Substitutions in an antibody Fv designed against a Streptomyces MBL fold metallo-hydrolase

The target is an MBL fold metallo-hydrolase from Streptomyces (residues unprefixed): MAVRLTLVSGERTGMVSLWESGAASLLFIDTGTEHTWQDDLVLTSEHDLPRILVPLVKLVEAAADGR

Starting Fv (heavy chain H:, light chain L:, each numbered sequentially): VH: EVQLVQSGAEVKKPGSSVKVSCKASGGTLRNHVVSWVRQAPGQGLEWMGGIIPIYDYTNYAQKFQGRVTITADESTSTAYMELSSLRSEDTAVYYCARNGEVKKSEDEFSWGQGTLVTVSS VL: NFMLTQPHSVSESPGKTVTISCTRSSGSISSNNLYWYQQRPGSAPTTVIYRGSNRPSGVPDRFSGSIDSSSNSASLTISGLKTEDEADYYCQSFFFFLVIMVFGGGTKLTVL

Structure prediction before any mutation:
């Protein structure tokens, strides 16, 4: 079973998928640049979750310099 | 394409600290990962740590935890790596690297030219 | 918490093809975060393959990358070997949100 969180801001989308095993998948998509980043990892505790979510939120919501 | 220019070579004594700079031109560091990697003479590449400047988020290799500090100055597009309590085994070429340019659909690392740090008495 | 294992050295004659392997010790290898670098003596590394199989501008098409999920490994293949290809080659996994690089031990390519 997986739980998924999706964040969208303009041309940027971030996703986190979490499985009961502790497996996690992070995805960042910017359709303006046609770029995609994906990280696959295993969380060792629930305290690790903010460590991966905070960067993702800030990246999705950040204004690009020089735009 | 981003160009990364690092500060010049340094000769340091054991127990001192070194701070190496990495300035970007033709691009920015803000929304990217800037990584620091070193290479001792005749050895392979060793990751030290990195930063995502937009939120000052850092992660360090456990070997360097407590001795390394990585920072960035967005106003000058410059990242810094400071290594303290230097030992002779810290003699190496220190590189900065930035991941690819998201907006150009190019996703390759750009590397700085390297900074030789020599630790000797 | 994984290692990337490369052969220490490989050699081959000019005009031939060489393959350099990169095997991940635990967890699944992924093209999304796999890079290959070339480093000539006295020089900084340069990227020859990004995200498993993509070539940066200026890298000859005789350099190719692939993933084999059954062996949990990546491969860098260099065809039509030239003497200028003599260098050290590193594979590397990059984790953007964790701000982590994991390097293979490097492979010295000799062109005889």

Nothing here has been assayed; all structures and effects on binding are a model's predictions.

1. H:Tyr55Phe and H:Tyr57Phe remove two hydroxyls from CDR-H2, where H:Tyr55 has no stable contact and H:Tyr57 rests on Pro55. Predicted affinity is essentially unchanged, and the starting design remains the incumbent. In a shifted pose, H:Phe55 meets the helical residues Lys58, Leu59 and Ala62, while H:Phe57 keeps Pro55. The substitutions may each be neutral, or they may cancel.

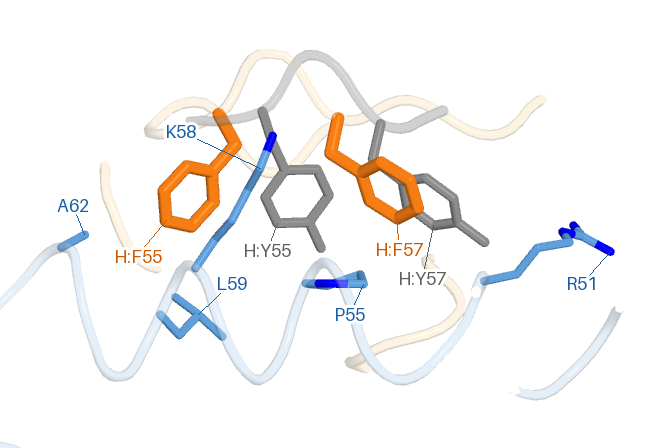
H:Tyr55Phe and H:Tyr57Phe near Pro55, Lys58, Leu59 and Ala62, with old side chains gray, new ones orange and target residues blue. Only one of the repeated predictions is pictured each time, with dashes for its possible hydrogen bonds; the text follows the consensus of the predictions, so the two can differ.

2. H:Ser105Tyr accompanies L:Phe96Ile. The serine has no regular partner; the phenylalanine, in CDR-L3, lies against Trp37 and forms a backbone hydrogen bond to Asp39. Little change in affinity is expected, and the incumbent stays. No reliable pose emerges, so whether isoleucine preserves the packing is unknown.

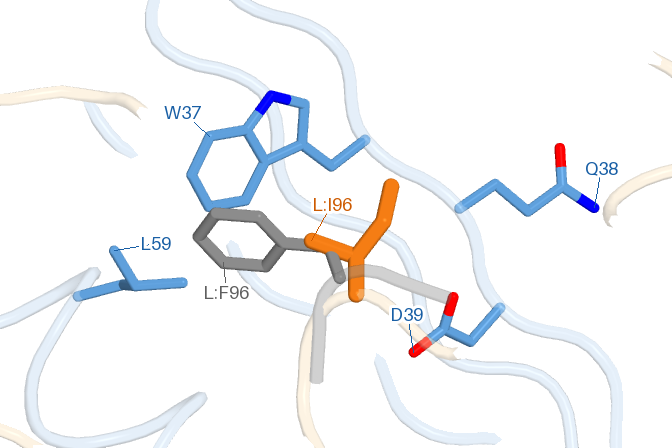
L:Phe96Ile with Trp37, Gln38, Asp39 and Leu59.

3. L:Arg51Asn changes a residue without lasting contacts, and L:Phe96Lys replaces the ring beside Trp37. The pair is expected to reduce affinity and is discarded. The complex cannot be modelled with confidence, but a charge may be unwelcome in this nonpolar spot.

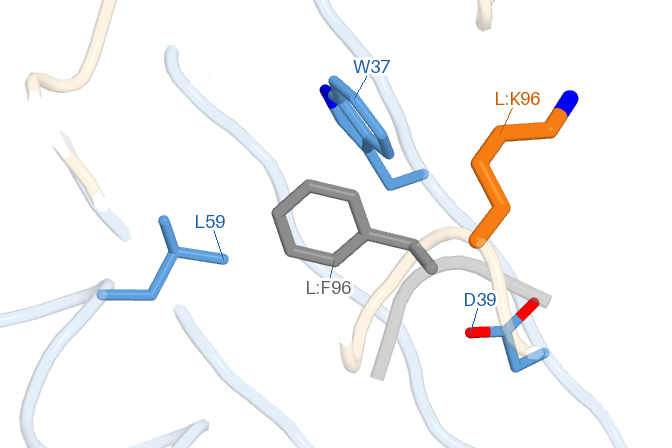
L:Phe96Lys with Trp37, Asp39 and Leu59.

4. H:Tyr55Phe, at a position without stable contacts, is paired with L:Phe97Ile. L:Phe97 touches Leu26, Phe28 and Asp39 on the target's strands and Leu56 and Leu59 on its helix. This design is expected to enhance affinity and becomes the incumbent. L:Ile97 retains those partners and the backbone bond to Asp39, adding Leu27 and Trp37, while H:Phe55 reaches Phe28, Leu59 and Ala62. Better hydrophobic fit is the likely reason, although neither substitution can be credited alone.

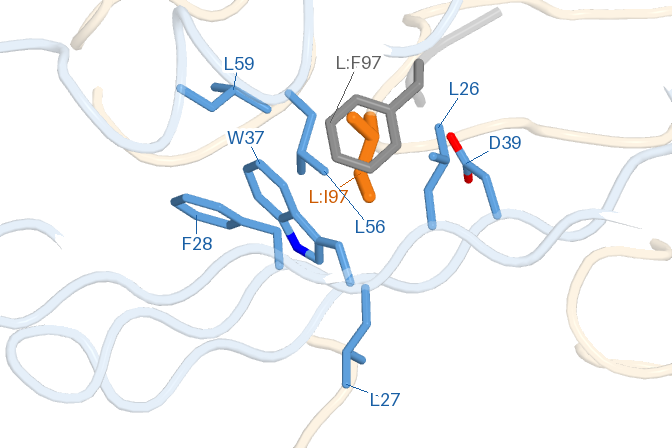
L:Phe97Ile among Leu26, Leu27, Phe28, Trp37, Asp39, Leu56 and Leu59.

5. L:Phe96Trp enlarges the ring that contacts Trp37. Affinity is predicted to hold steady, and phenylalanine is retained. Tryptophan reproduces both that contact and the backbone bond to Asp39, so its extra surface apparently finds nothing more to cover.

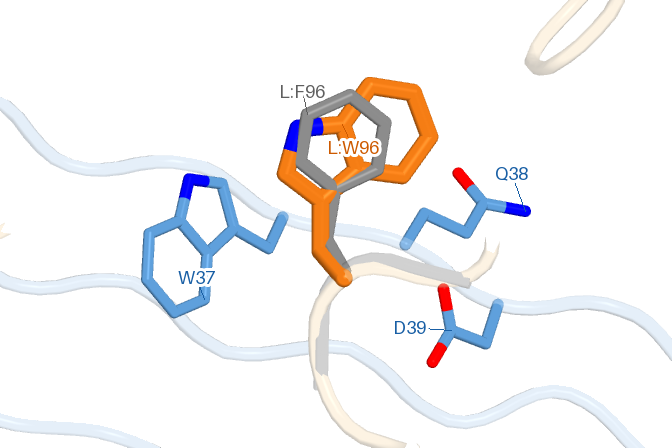
L:Phe96Trp beside Trp37, Gln38 and Asp39.

6. L:Ile97Tyr alters the side chain lodged among Leu26, Phe28, Leu56 and Leu59. It is expected to reduce affinity sharply, and isoleucine stays. No dependable pose is found; a long ring with a polar tip is probably hard to bury in this hydrophobic pocket.

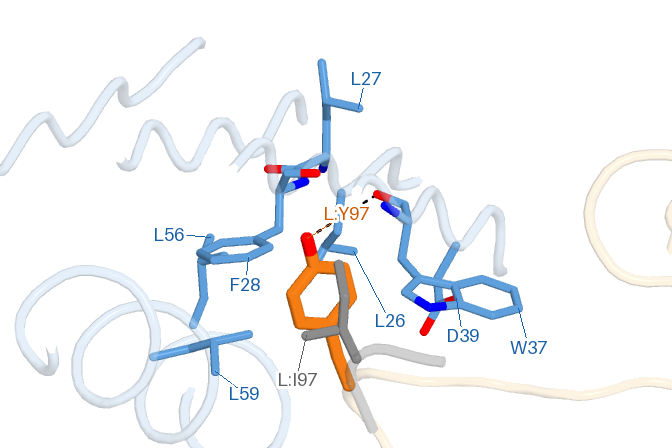
L:Ile97Tyr with Leu26, Phe28, Trp37, Leu56 and Leu59.

7. H:Lys103Arg is combined with L:Gly27Ala. The lysine lies along Glu34 and His35, and the glycine grazes Val42. Reduced affinity is expected, so neither is kept. The pose moves, leaving H:Arg103 only brushing His35 and L:Ala27 only brushing Leu41. Loss of the lysine's packing may contribute, but cannot be separated from the other changes.

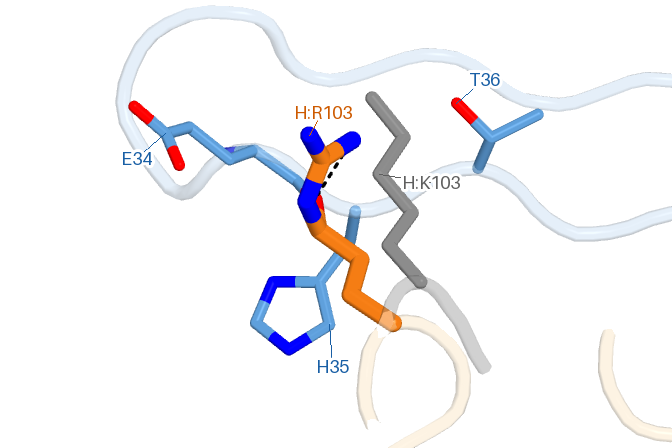
H:Lys103Arg near Glu34, His35 and Thr36.

8. H:Ile54Glu replaces a marginal contact with Ala64 and Asp65, while L:Ile97Val shortens the pocket residue by one carbon. Together they are expected to reduce affinity, and the incumbent stands. H:Glu54 forms a salt bridge with Arg12, but L:Val97 loses Leu27, Phe28 and Trp37 while gaining Pro55. An underfilled pocket plausibly costs more than the ion pair returns.

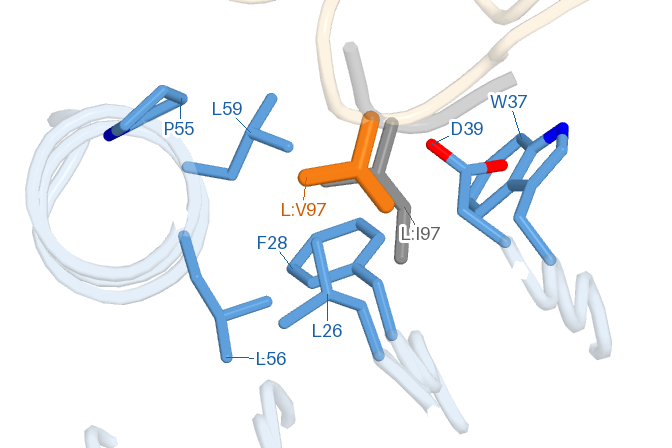
L:Ile97Val among Leu26, Phe28, Trp37, Pro55, Leu56 and Leu59.

9. L:Leu98His changes a residue that contacts Leu26, Ile52 and Pro55 and has a backbone bond to Asp39. The substitution is expected to reduce affinity and is dropped. Histidine adds hydrogen bonds to Asp39 and the Ile52 backbone but leaves Pro55, and L:Ile97 loses Trp37. The new bonds probably fail to repay stripping water from a polar ring.

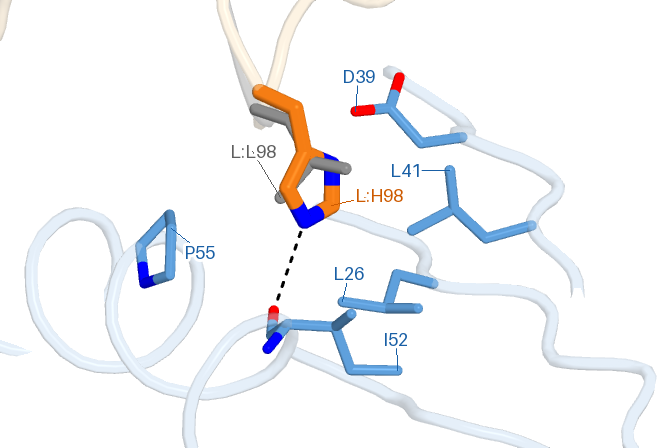
L:Leu98His with Leu26, Asp39, Leu41, Ile52 and Pro55.

10. H:Asn31Gln and H:Ile54Asn alter two peripheral residues, the first skimming His35 and Trp37, the second Ala64 and Asp65. Enhanced affinity is expected, and both pass into the incumbent. Neither new side chain holds a contact, but the pose adjusts so that L:Phe94 meets Trp37, L:Phe96 meets Leu59 and L:Leu98 settles against Asp39. The benefit may thus be indirect, through closer seating of CDR-L3.

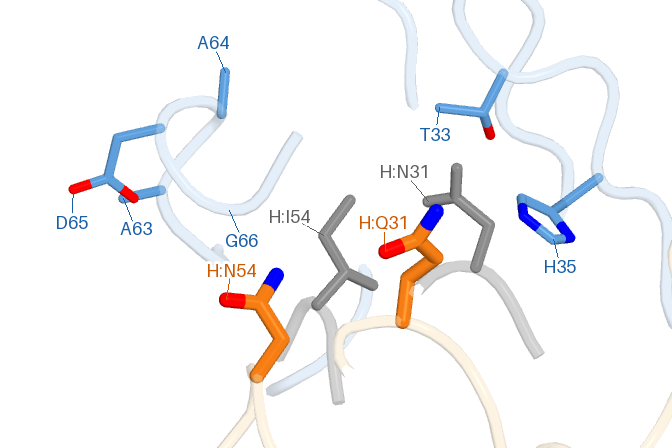
H:Asn31Gln and H:Ile54Asn near Thr33, His35, Ala64 and Asp65.

11. H:Lys104Asn removes a CDR-H3 charge that has no consistent target partner. Predicted affinity stays about level, and lysine is kept. Asparagine is equally unengaged, which likely explains the indifference.

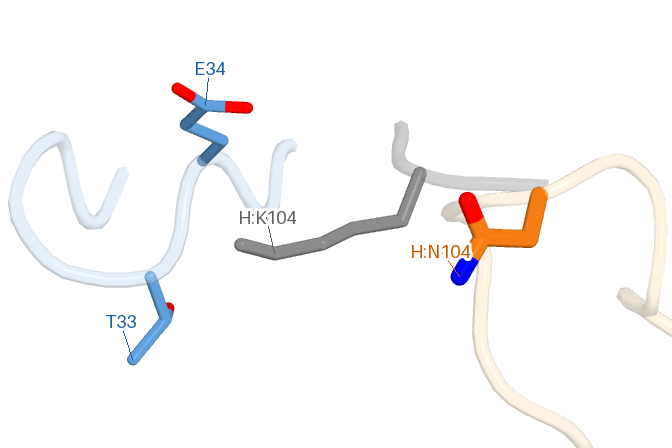
H:Lys104Asn with Thr33 and Glu34.

12. H:Tyr57Phe is joined by L:Phe95Pro. The tyrosine rests on Pro55 and Lys58, and the phenylalanine on Asp39. This design is expected to reduce affinity greatly and is set aside. Its pose is uncertain. Proline may distort the CDR-L3 backbone that bonds to Asp39, though the missing hydroxyl could also matter.

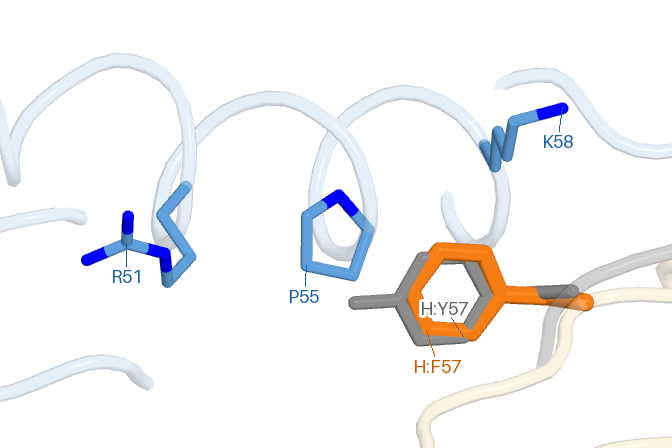
H:Tyr57Phe, laid onto the incumbent's pose, near Arg51, Pro55 and Lys58.

13. H:Phe55Tyr and L:Ile97Phe restore two starting residues, replacing a ring against Leu59 and Ala62 and the isoleucine in the pocket. The reversal is expected to reduce affinity, leaving the incumbent in place. H:Tyr55 hydrogen-bonds to the backbone of Lys58 and Leu59, but L:Phe97 lacks the contacts with Leu27, Pro55 and Leu59, and L:Leu98 loses its backbone bond to Asp39. As in design 9, added polar bonds seem not to offset disturbed packing.

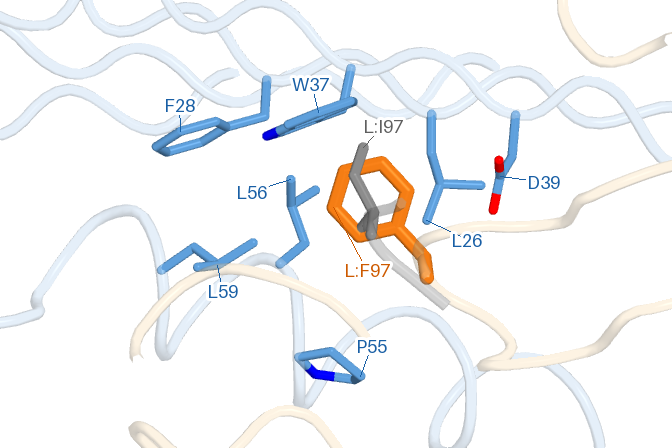
L:Ile97Phe among Leu26, Phe28, Trp37, Asp39, Leu56 and Leu59.

14. H:Tyr57Phe, at the contact with Pro55 and Lys58, is paired with L:Ile97Leu in the pocket. A large reduction in affinity is expected, and both are rejected. H:Phe57 keeps its partners and adds Val54, whereas L:Leu97 holds its backbone bond but packs against only Leu26 and Leu56. This suggests that isoleucine's branching matters, although H:Tyr57Phe, shared with design 12, may bear part of the cost.

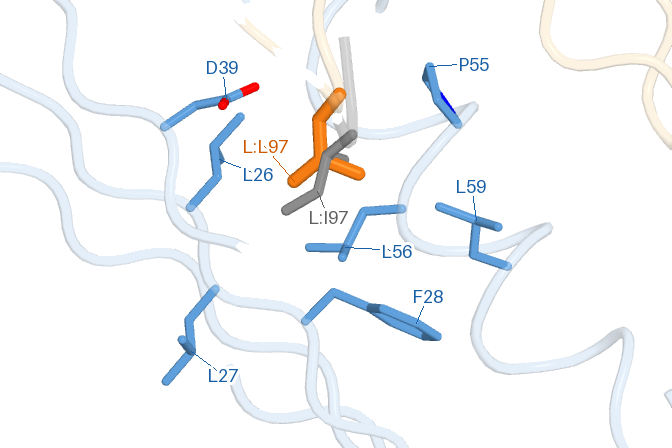
L:Ile97Leu with Leu26, Leu27, Phe28, Asp39, Leu56 and Leu59.

15. H:Asp56Pro replaces a residue in faint contact with Lys58, and H:Lys103Pro one that now has no persistent partner. No appreciable effect on affinity is predicted, and the incumbent continues. H:Pro56 stays clear of the target and H:Pro103 touches Glu34, so these edge positions appear to tolerate a stiffer backbone.

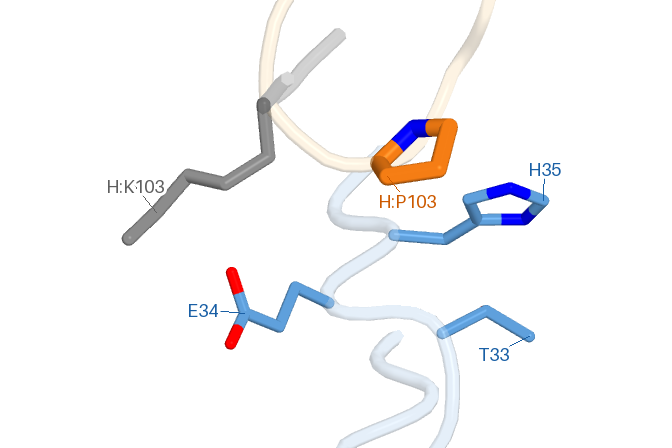
H:Lys103Pro near Thr33, Glu34 and His35.

16. H:Lys104Tyr changes an unengaged residue, while L:Phe96Asn removes the ring touching Trp37 and Leu59. The combination is expected to reduce affinity and is not adopted. H:Tyr104 finds no partner. L:Asn96 keeps Trp37 and the backbone bond but loses Leu59, and L:Phe94 parts from Trp37. Taken with designs 2, 3 and 5, this points to a preference for nonpolar side chains at L:96.

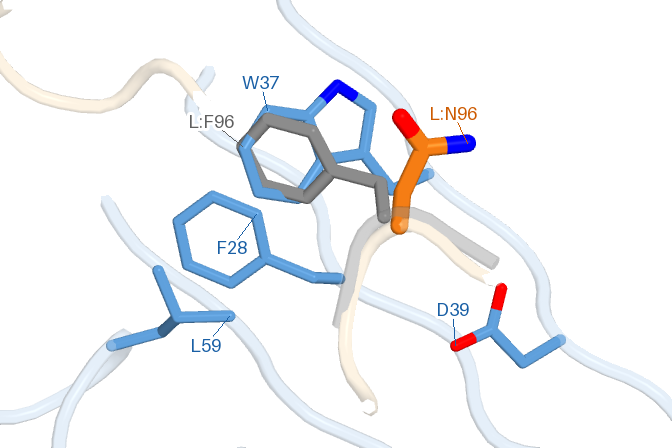
L:Phe96Asn with Phe28, Trp37, Asp39 and Leu59.

17. H:Ile52Arg lengthens a CDR-H2 side chain that scarcely reaches Leu59. It is expected to enhance affinity substantially, and the design becomes the incumbent. H:Arg52 packs against Leu59, while L:Ile97 gives up Pro55. Arginine's long aliphatic stem may supply the reach, but these contacts do not fully explain so large a gain.

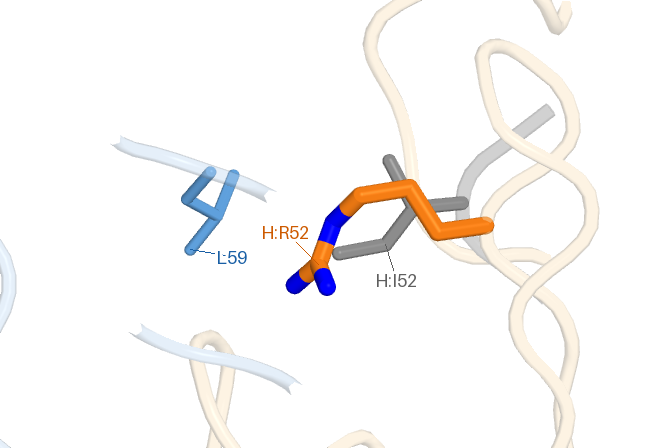
H:Ile52Arg beside Leu59.

Design 17 is the best overall and is expected to have much higher affinity than the starting Fv. It carries H:Asn31Gln, H:Ile52Arg, H:Ile54Asn, H:Tyr55Phe and L:Phe97Ile: VH: EVQLVQSGAEVKKPGSSVKVSCKASGGTLRQHVVSWVRQAPGQGLEWMGGIRPNFDYTNYAQKFQGRVTITADESTSTAYMELSSLRSEDTAVYYCARNGEVKKSEDEFSWGQGTLVTVSS VL: NFMLTQPHSVSESPGKTVTISCTRSSGSISSNNLYWYQQRPGSAPTTVIYRGSNRPSGVPDRFSGSIDSSSNSASLTISGLKTEDEADYYCQSFFFILVIMVFGGGTKLTVL

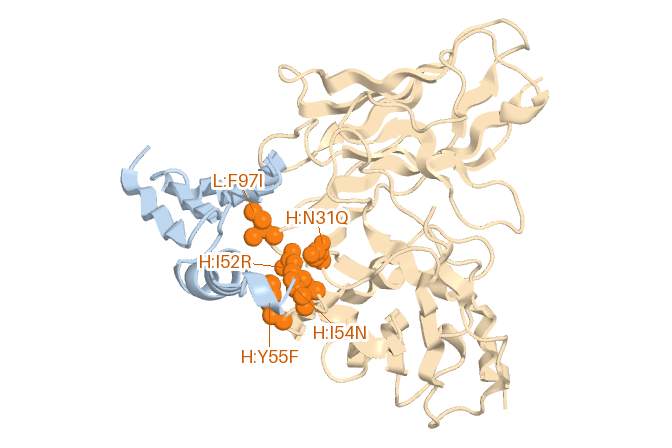
The final complex, with the target pale blue, the binder pale orange and side chains that differ from the start as orange spheres.

The predictions favor an interface centered on a hydrophobic CDR-L3, with L:96, L:97 and L:98 making backbone hydrogen bonds to Asp39. Isoleucine is preferred at L:97, where it fills the pocket between Leu26 and Phe28 on one side and Leu56 and Leu59 on the other. L:96 suits a sizeable nonpolar residue next to Trp37, and L:98 suits leucine against Leu26 and Ile52. L:Phe94 and L:Phe95 extend the packing over Trp37 and Asp39.

Along the helix, the favored CDR-H2 has H:Arg52 on Leu59, the only gain traced to a single substitution, with H:Phe55 across Lys58, Leu59 and Ala62 and H:Tyr57 on Pro55. H:Gln31 and H:Asn54 are supported only as a pair; in the final model, H:Arg30 and H:Gln31 hydrogen-bond to the backbone of the target's C-terminal Arg67.

The predictions argue most directly against tyrosine at L:97 and histidine at L:98. Paired substitutions also caution against valine, leucine or phenylalanine at L:97, lysine or asparagine at L:96, proline at L:95 and possibly phenylalanine at H:57. Throughout, they favor preserving close nonpolar packing over trading it for an extra hydrogen bond or salt bridge.